Client: What is the target, and where does the antibody sit?

Consultant: It is an outer membrane protein from Hymenobacter, possibly just one domain. The site spans helices, a strand and nearby loops, mixing hydrophobic and charged side chains. Every structure and binding effect here is computed, not measured.

Client: Here is the target sequence: MAEVLALLRQNPQLRLAVQGHTDNVGTAARNQQLSDDRASAVVTELTQAGIAAGRLQTAGFGQTKPLADNSTEEGRAKNRRVELVKL

And the starting antibody Fv: VH: QVQLQESGPGLVKPSETLSVTCTVSGGSISSVFYEWGWIRQPPGKGLEWIGSIDPRGSTDYNPSLKSRVTISVDTSKNQFSLKLSSVTAADTAVYYCARETRTVDPESLRFIQLYIDHWGQGTLVTVSS VL: DIQMTQSPSTLSASVGDSVTITCRASQSIDNGLAWYQQKPGKAPKLLIYKASTLDSGVPSRFSGSGSGTEFTLTISSLQPDDFATYYCQQYYSLPYTFGQGTKLEIK

Predicted starting complex, target first:
């Protein structure tokens, strides 16, 4: 978190999309909710640290955008993630 | 200010199940950004990662132990637990619980990889007749 | 599994010395490496993550470097509090694995 805060403070015009993701364990509906909550938790911490809410957007993608192969434990671990995308 | 405290029987008989519970205070085990791990250290020896669990119950286990390990989470008690079945003297160790946090790569801006940022105090579990 | 090899296994030094501990991975782990300090009877404590980033509150005399397969922990101007066992750990891929440890002893 400190690294993301420093990035945003050093670049006042920077806006970020905070994107949550999951592996494929569990139902698609539960995973959508988890990914939404992951993104929201990161945004909440940033805004509580003084980042203007208008600089941040959230999205959850559940299990629909795997970075790696869900058939392996290593791949599932990589899919449980948050991504920050420049807007 | 997160604190992790292990608890459980310090003595387990061979062939039985070793059980340790970690109680988390100063933070929520349901936080979606953290995962929760178990590491062990035989007396005078090095560290071995056992496995981890996320608040949803998704687990990763060390393949060397996978057939004998169960990690579970109880969000209502802010606890997570380790069970290791069919123990032998080789399973005698200090058992640590741990909080695992994600790091961001500034270039890719992804929080994927997990490292241990807080350890419990550890509890010795001895396997003896 | 990625093997982590630390060297030396034991290192003797005096207060005020500078020391370097090396950790080698059996395959590239990019910067997915942490260093921990452990004192007798205590839990390990995080010193460094991402190979070179100091954890909050860690003295600046600790530094880490390296990428890929070769990593170093350097402790400059050793203090009495620094005599402990040091472990590297890769967290690049599962299963996470630790080096065997380096015991830093007072000379």

Consultant: Numbering runs sequentially along each chain. HC and LC mark the antibody's heavy and light chains, and unmarked residues are the target's. Each design is compared with the reference, the best so far.

Client: If HC D54S + HC L109I were the only difference from the start, would binding stay the same?

Consultant: No, it is predicted to decrease. In the reference, HC D54 forms a salt bridge with R38, while HC L109 lies against L84 and hydrogen-bonds to its backbone. Serine loses the charge, and beta-branched isoleucine may fit differently, but the variant has no reliable pose to check.

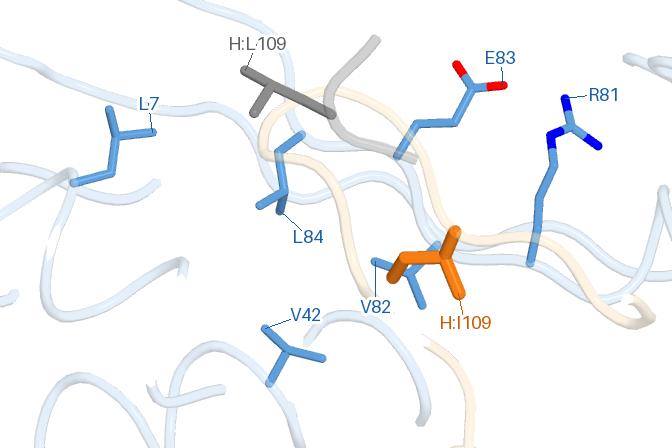
HC L109I overlaid on the earlier pose near V82 and L84, with the old side chain gray, the new orange and target residues blue. Here and below, any dashes link polar atoms that lie close in one sampled model; the text counts only contacts that most of the models share.

Client: Is complex formation favoured or disfavoured by HC R56K + LC S93K?

Consultant: Disfavoured, the prediction says. HC R56 pairs with D23, hydrogen-bonds to N31 and rests against R30 and L34; LC S93 only grazes E74. Lysine may not reproduce arginine's network, though the new pose is uncertain and either substitution could be responsible.

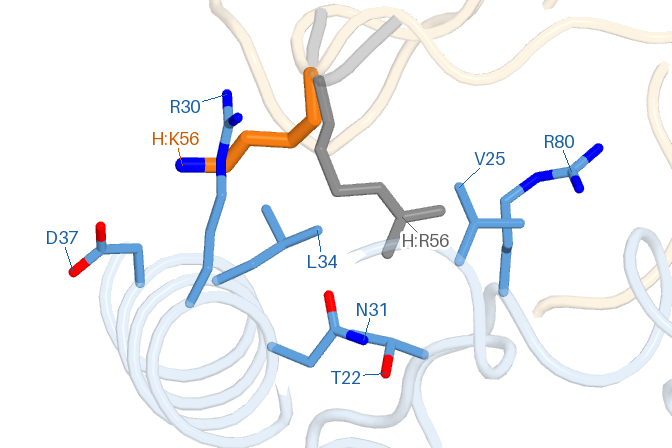
HC R56K overlaid on the earlier pose near R30, N31 and L34.

Client: Does LC L94A hurt or help binding?

Consultant: It is predicted to hurt. LC L94, in CDR-L3, leans on E73 and E74. Alanine is probably too short to cover them, and no dependable pose emerges.

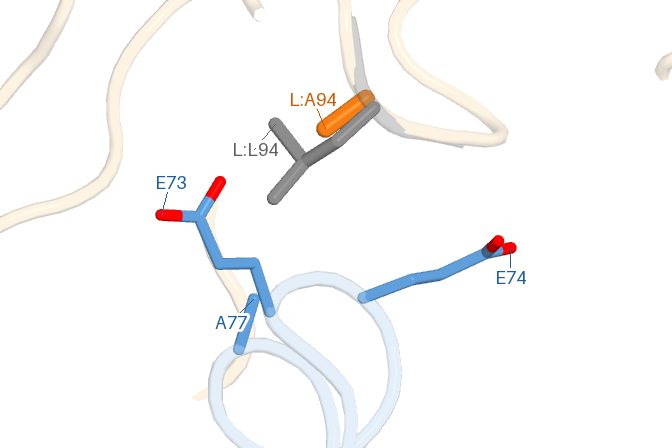
LC L94A overlaid on the earlier pose near E73, E74 and A77.

Client: Might HC S58P + HC I112N bind more poorly?

Consultant: Yes, poorer binding is expected. HC S58 hydrogen-bonds to D23 and R80, and HC I112 nestles against K78 and R81. Proline lacks the hydroxyl and asparagine offers less nonpolar surface, but with the pose unresolved these remain guesses.

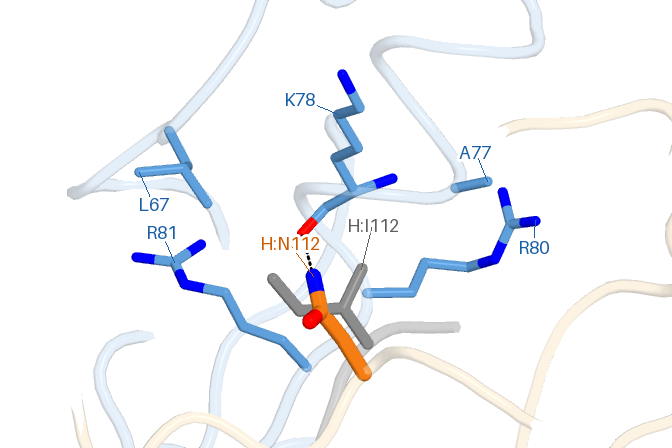
HC I112N near K78 and R81.

Client: Would I regret ordering HC S58Y + HC R110H?

Consultant: Probably; predicted binding gets much worse. Tyrosine replaces the small serine that bonds to D23 and R80. HC R110 contacts L67 and forms a salt bridge with E83, which shorter, mostly neutral histidine would struggle to keep. The variant cannot be placed with confidence.

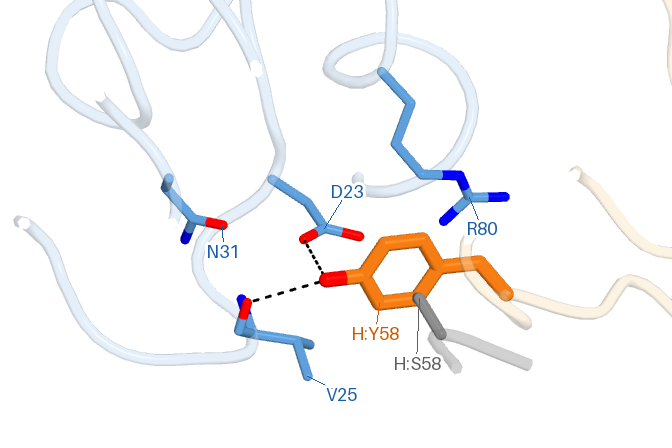
HC S58Y near D23 and R80.

Client: With HC V104F + HC P106R, would binding stay the same?

Consultant: No, it is predicted to increase greatly, and this becomes the reference. In CDR-H3, HC V104 contacts E3 and V4; phenylalanine keeps both and reaches L84, which HC F111 gives up. HC P106 has no lasting contact, and arginine there just brushes L7 and Q10. The ring's fuller coverage of a hydrophobic patch is a plausible cause, though the substitutions are not separated.

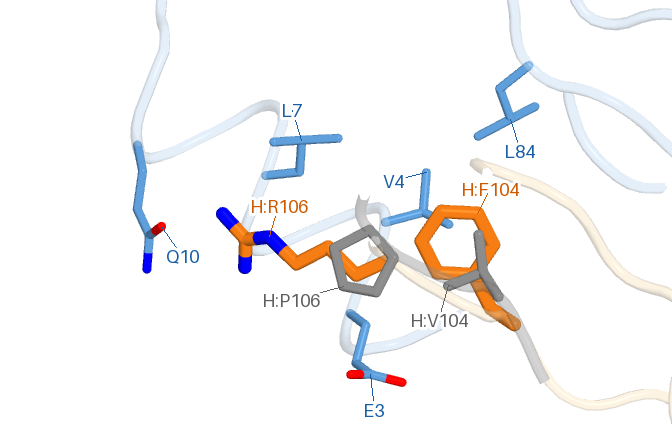
HC V104F + HC P106R near E3, V4, L7, Q10 and L84.

Client: Is the complex favoured or disfavoured by HC R102P + LC S93D?

Consultant: It is modelled as disfavoured. HC R102 lies along R80 and hydrogen-bonds to its backbone, whereas proline makes no lasting contact. LC D93 gains a salt bridge with K78 but presses against the like-charged E74. The lost bond and that repulsion may outweigh the gain.

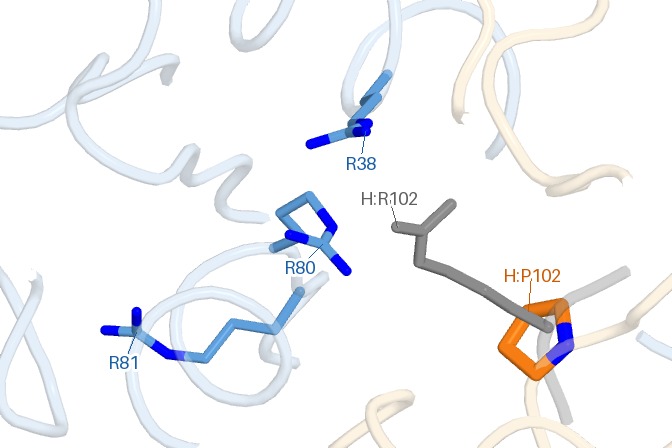
HC R102P near R38, R80 and R81.

Client: Does HC P55Y + HC F111Y hurt or help?

Consultant: It hurts predicted binding badly. HC P55 merely skims R30, while tyrosine there reaches L34. HC Y111 keeps phenylalanine's contacts with V4 and V82, including the backbone bond, but loses M1. A hydroxyl may be unwelcome in that nonpolar spot, or CDR-H2 may need its proline.

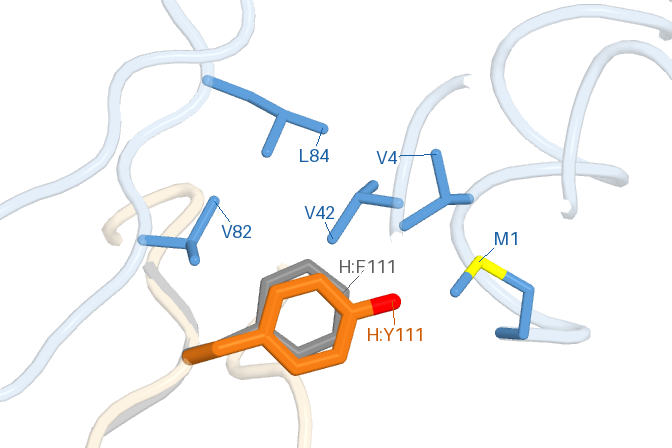
HC F111Y near M1, V4 and V82.

Client: Should I expect poorer binding from HC I112P + LC L94H?

Consultant: Yes, far poorer in the prediction. HC P112 leaves K78 and R81 and only grazes A77 and R80. LC H94 loses leucine's backbone bond to E74 and scarcely meets E73. The salt bridges from HC E35 and HC D60 to R80 also vanish, suggesting a wider disturbance that new contacts elsewhere cannot offset.

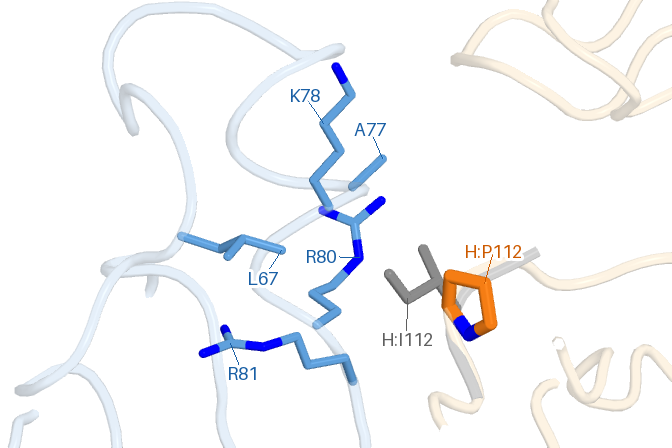
HC I112P near A77, K78, R80 and R81.

Client: Is HC S58R + HC T103S an order I'd regret?

Consultant: No, predicted binding improves, so both substitutions enter the reference. HC R58 trades serine's hydrogen bonds to D23 and R80 for packing against R80, despite their like charges. HC position 103 has no stable contact either way. Elsewhere, HC F33 reaches M1 and HC Y34 bonds to E45, while HC E35 loses its salt bridge to R80. The antibody seems to shift, and the local contacts alone do not explain the gain.

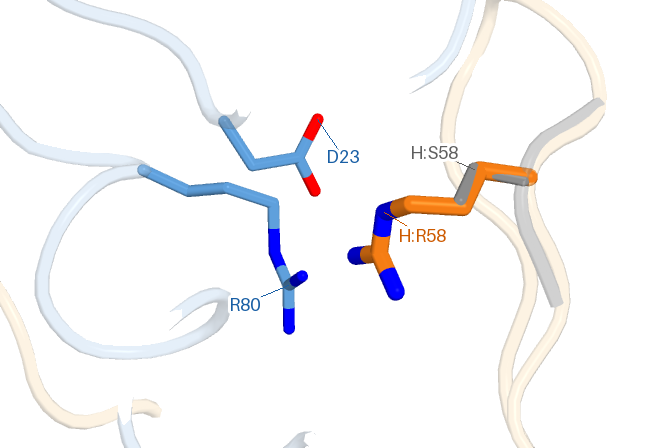
HC S58R near D23 and R80, with the old binder overlaid on the new pose.

Client: If HC D60E were the only difference, would binding be unchanged?

Consultant: No, a decrease is predicted. Both aspartate and glutamate sit near the negative E73. The longer side chain might worsen the repulsion, but the contacts show no clear difference.

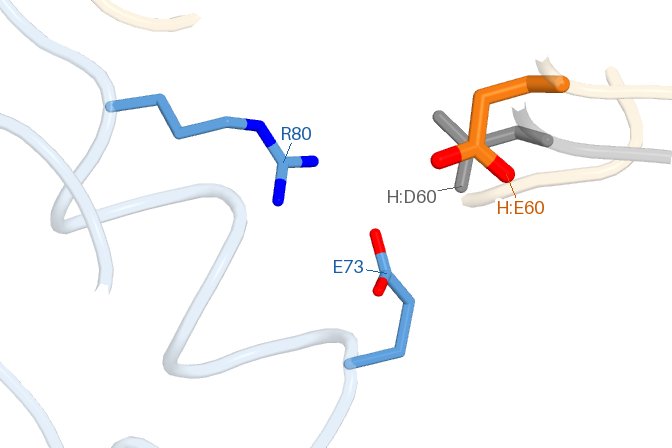
HC D60E near E73 and R80.

Client: Does HC R56N + HC R110H favour or disfavour the complex?

Consultant: It strongly disfavours it in the model. HC N56 loses arginine's contact with L34 and just skims R30. HC H110 still touches E83 but loses the salt bridge and the L67 contact. HC R58 also leaves R80, and HC Y34 loses its bond to E45. Both replacements may simply be too short.

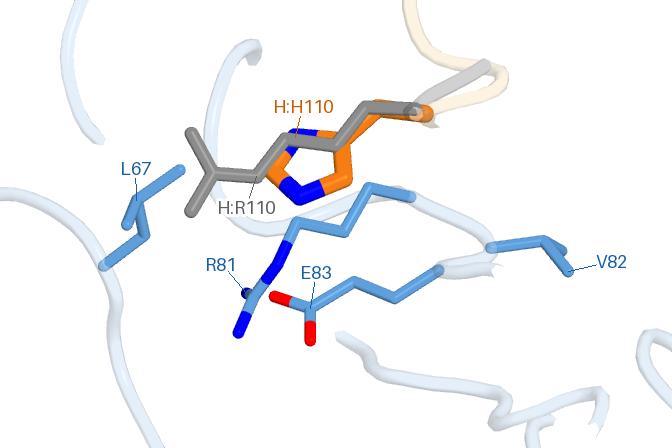
HC R110H near L67, R81 and E83.

Client: Would HC F104Y + HC I112Q hurt or help?

Consultant: It is expected to hurt considerably. HC Y104 still meets V4 and L84. HC Q112 stays against K78 and R81 and adds a hydrogen bond to the K78 backbone, while HC L109 loses its packing against L84. Contacts change little for so large a drop; burying extra polar groups may be the cost.

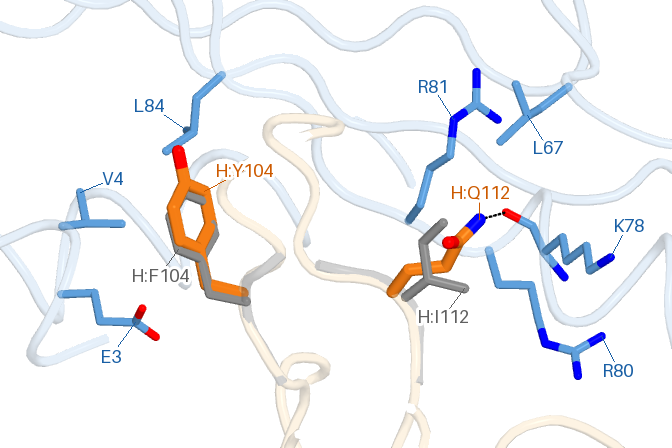
HC F104Y + HC I112Q near V4, K78, R81 and L84.

Client: Might HC R102K + HC L109I bind more weakly?

Consultant: Yes, much weaker binding is expected. HC R102 bonds to the R80 backbone, and HC L109 pairs with L84. These conservative swaps preserve charge and hydrophobicity, so shape may matter, but there is no trustworthy pose to confirm it.

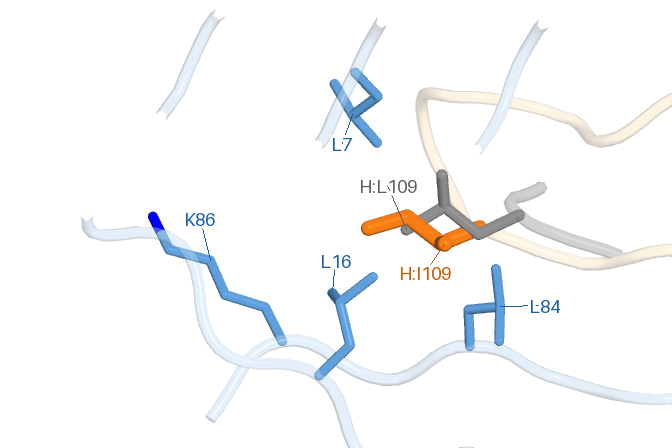
HC L109I near L7, L84 and K86.

Client: Would I regret ordering HC F111L?

Consultant: No, it improves predicted binding and becomes the reference. Leucine keeps the contacts with V4 and V82 and the backbone bond to V82, while giving up M1 and L84. HC F104 now reaches L7, and LC Y49 settles against E3. The smaller side chain may let its neighbours fit more closely.

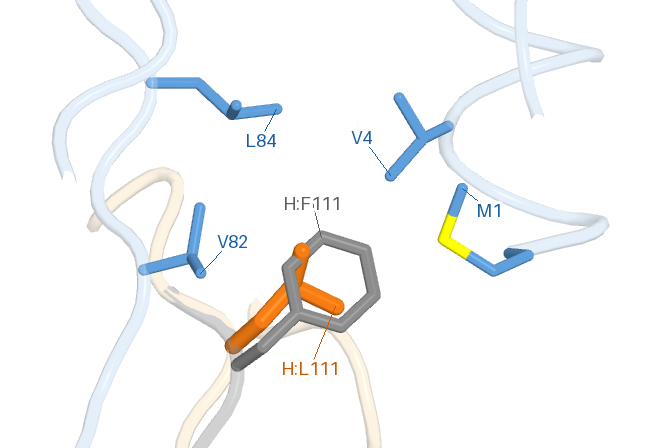
HC F111L near M1, V4, V82 and L84.

Client: Would HC L111F + LC Y49F leave binding the same?

Consultant: No, it is predicted to fall. HC F111 regains M1 and L84, but HC F104 loses L7, mirroring the previous design. At LC position 49, in the framework, removing the hydroxyl costs a hydrogen bond to E3 and leaves only a glancing contact. Both substitutions may contribute.

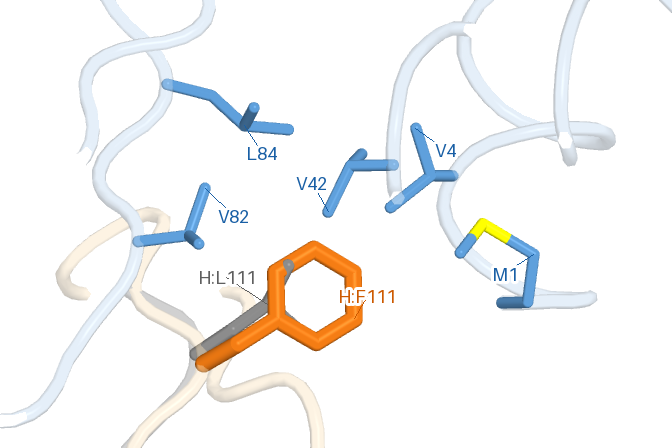
HC L111F near M1, V4, V82 and L84.

Client: Is complex formation favoured or disfavoured by HC V32W?

Consultant: Disfavoured, by prediction. HC V32, in CDR-H1, sits against L34, D37 and R38 on a helix. Tryptophan keeps R38 but exchanges the others for V42, R81 and V82. The bulky ring probably cannot fit where valine does.

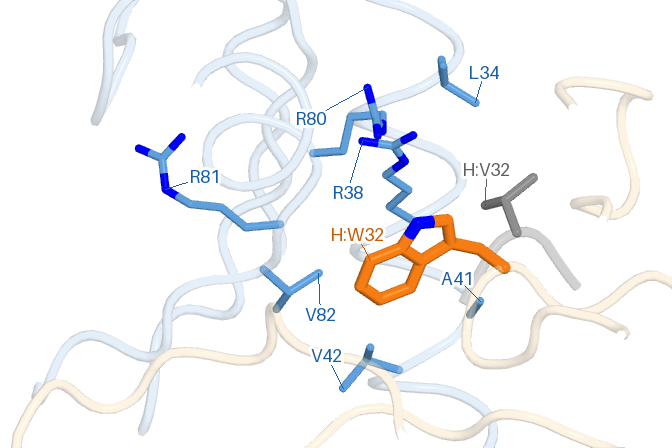
HC V32W near L34, R38, V42, R81 and V82.

Client: Which design comes out best overall?

Consultant: The one carrying HC S58R + HC T103S + HC V104F + HC P106R + HC F111L. Its interface is confidently modelled, and its predicted binding is far better than the start's.

Its sequence is: VH: QVQLQESGPGLVKPSETLSVTCTVSGGSISSVFYEWGWIRQPPGKGLEWIGSIDPRGRTDYNPSLKSRVTISVDTSKNQFSLKLSSVTAADTAVYYCARETRSFDRESLRLIQLYIDHWGQGTLVTVSS VL: DIQMTQSPSTLSASVGDSVTITCRASQSIDNGLAWYQQKPGKAPKLLIYKASTLDSGVPSRFSGSGSGTEFTLTISSLQPDDFATYYCQQYYSLPYTFGQGTKLEIK

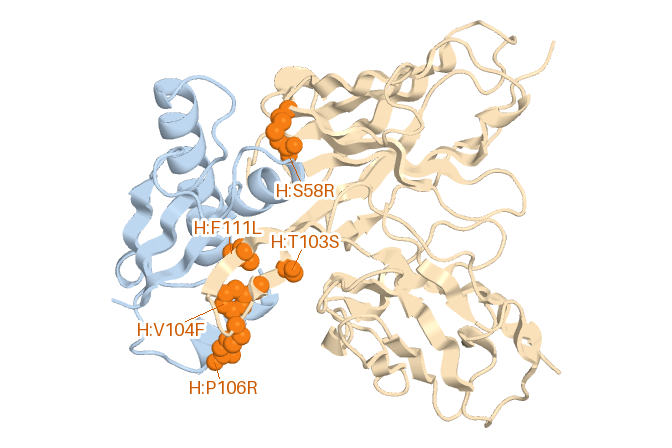
The final complex, with the target pale blue, the binder pale orange and side chains that differ from the start as orange spheres.

Client: So what does this target want from a binder?

Consultant: The predictions favour a CDR-H3 that pairs backbone to backbone with V82 and L84 and covers the hydrophobic patch around V4, L7 and L84. The best combination is phenylalanine at HC 104 and leucine at HC 109 and HC 111, with isoleucine at HC 112 against K78 and R81.

Around that core, they favour arginine at HC 102 for the R80 backbone, HC 110 for E83, HC 56 for L34 and HC 58 beside R80. They also favour compact valine at HC 32, leucine at LC 94, and LC Y49 and LC K50 facing E3.

They argue against bulk at HC 32, alanine at LC 94 and glutamate at HC 60. Designs that put polar groups or proline into the CDR-H3 contacts, or shorten the contacting arginines, also fare worse, although that evidence comes from paired substitutions.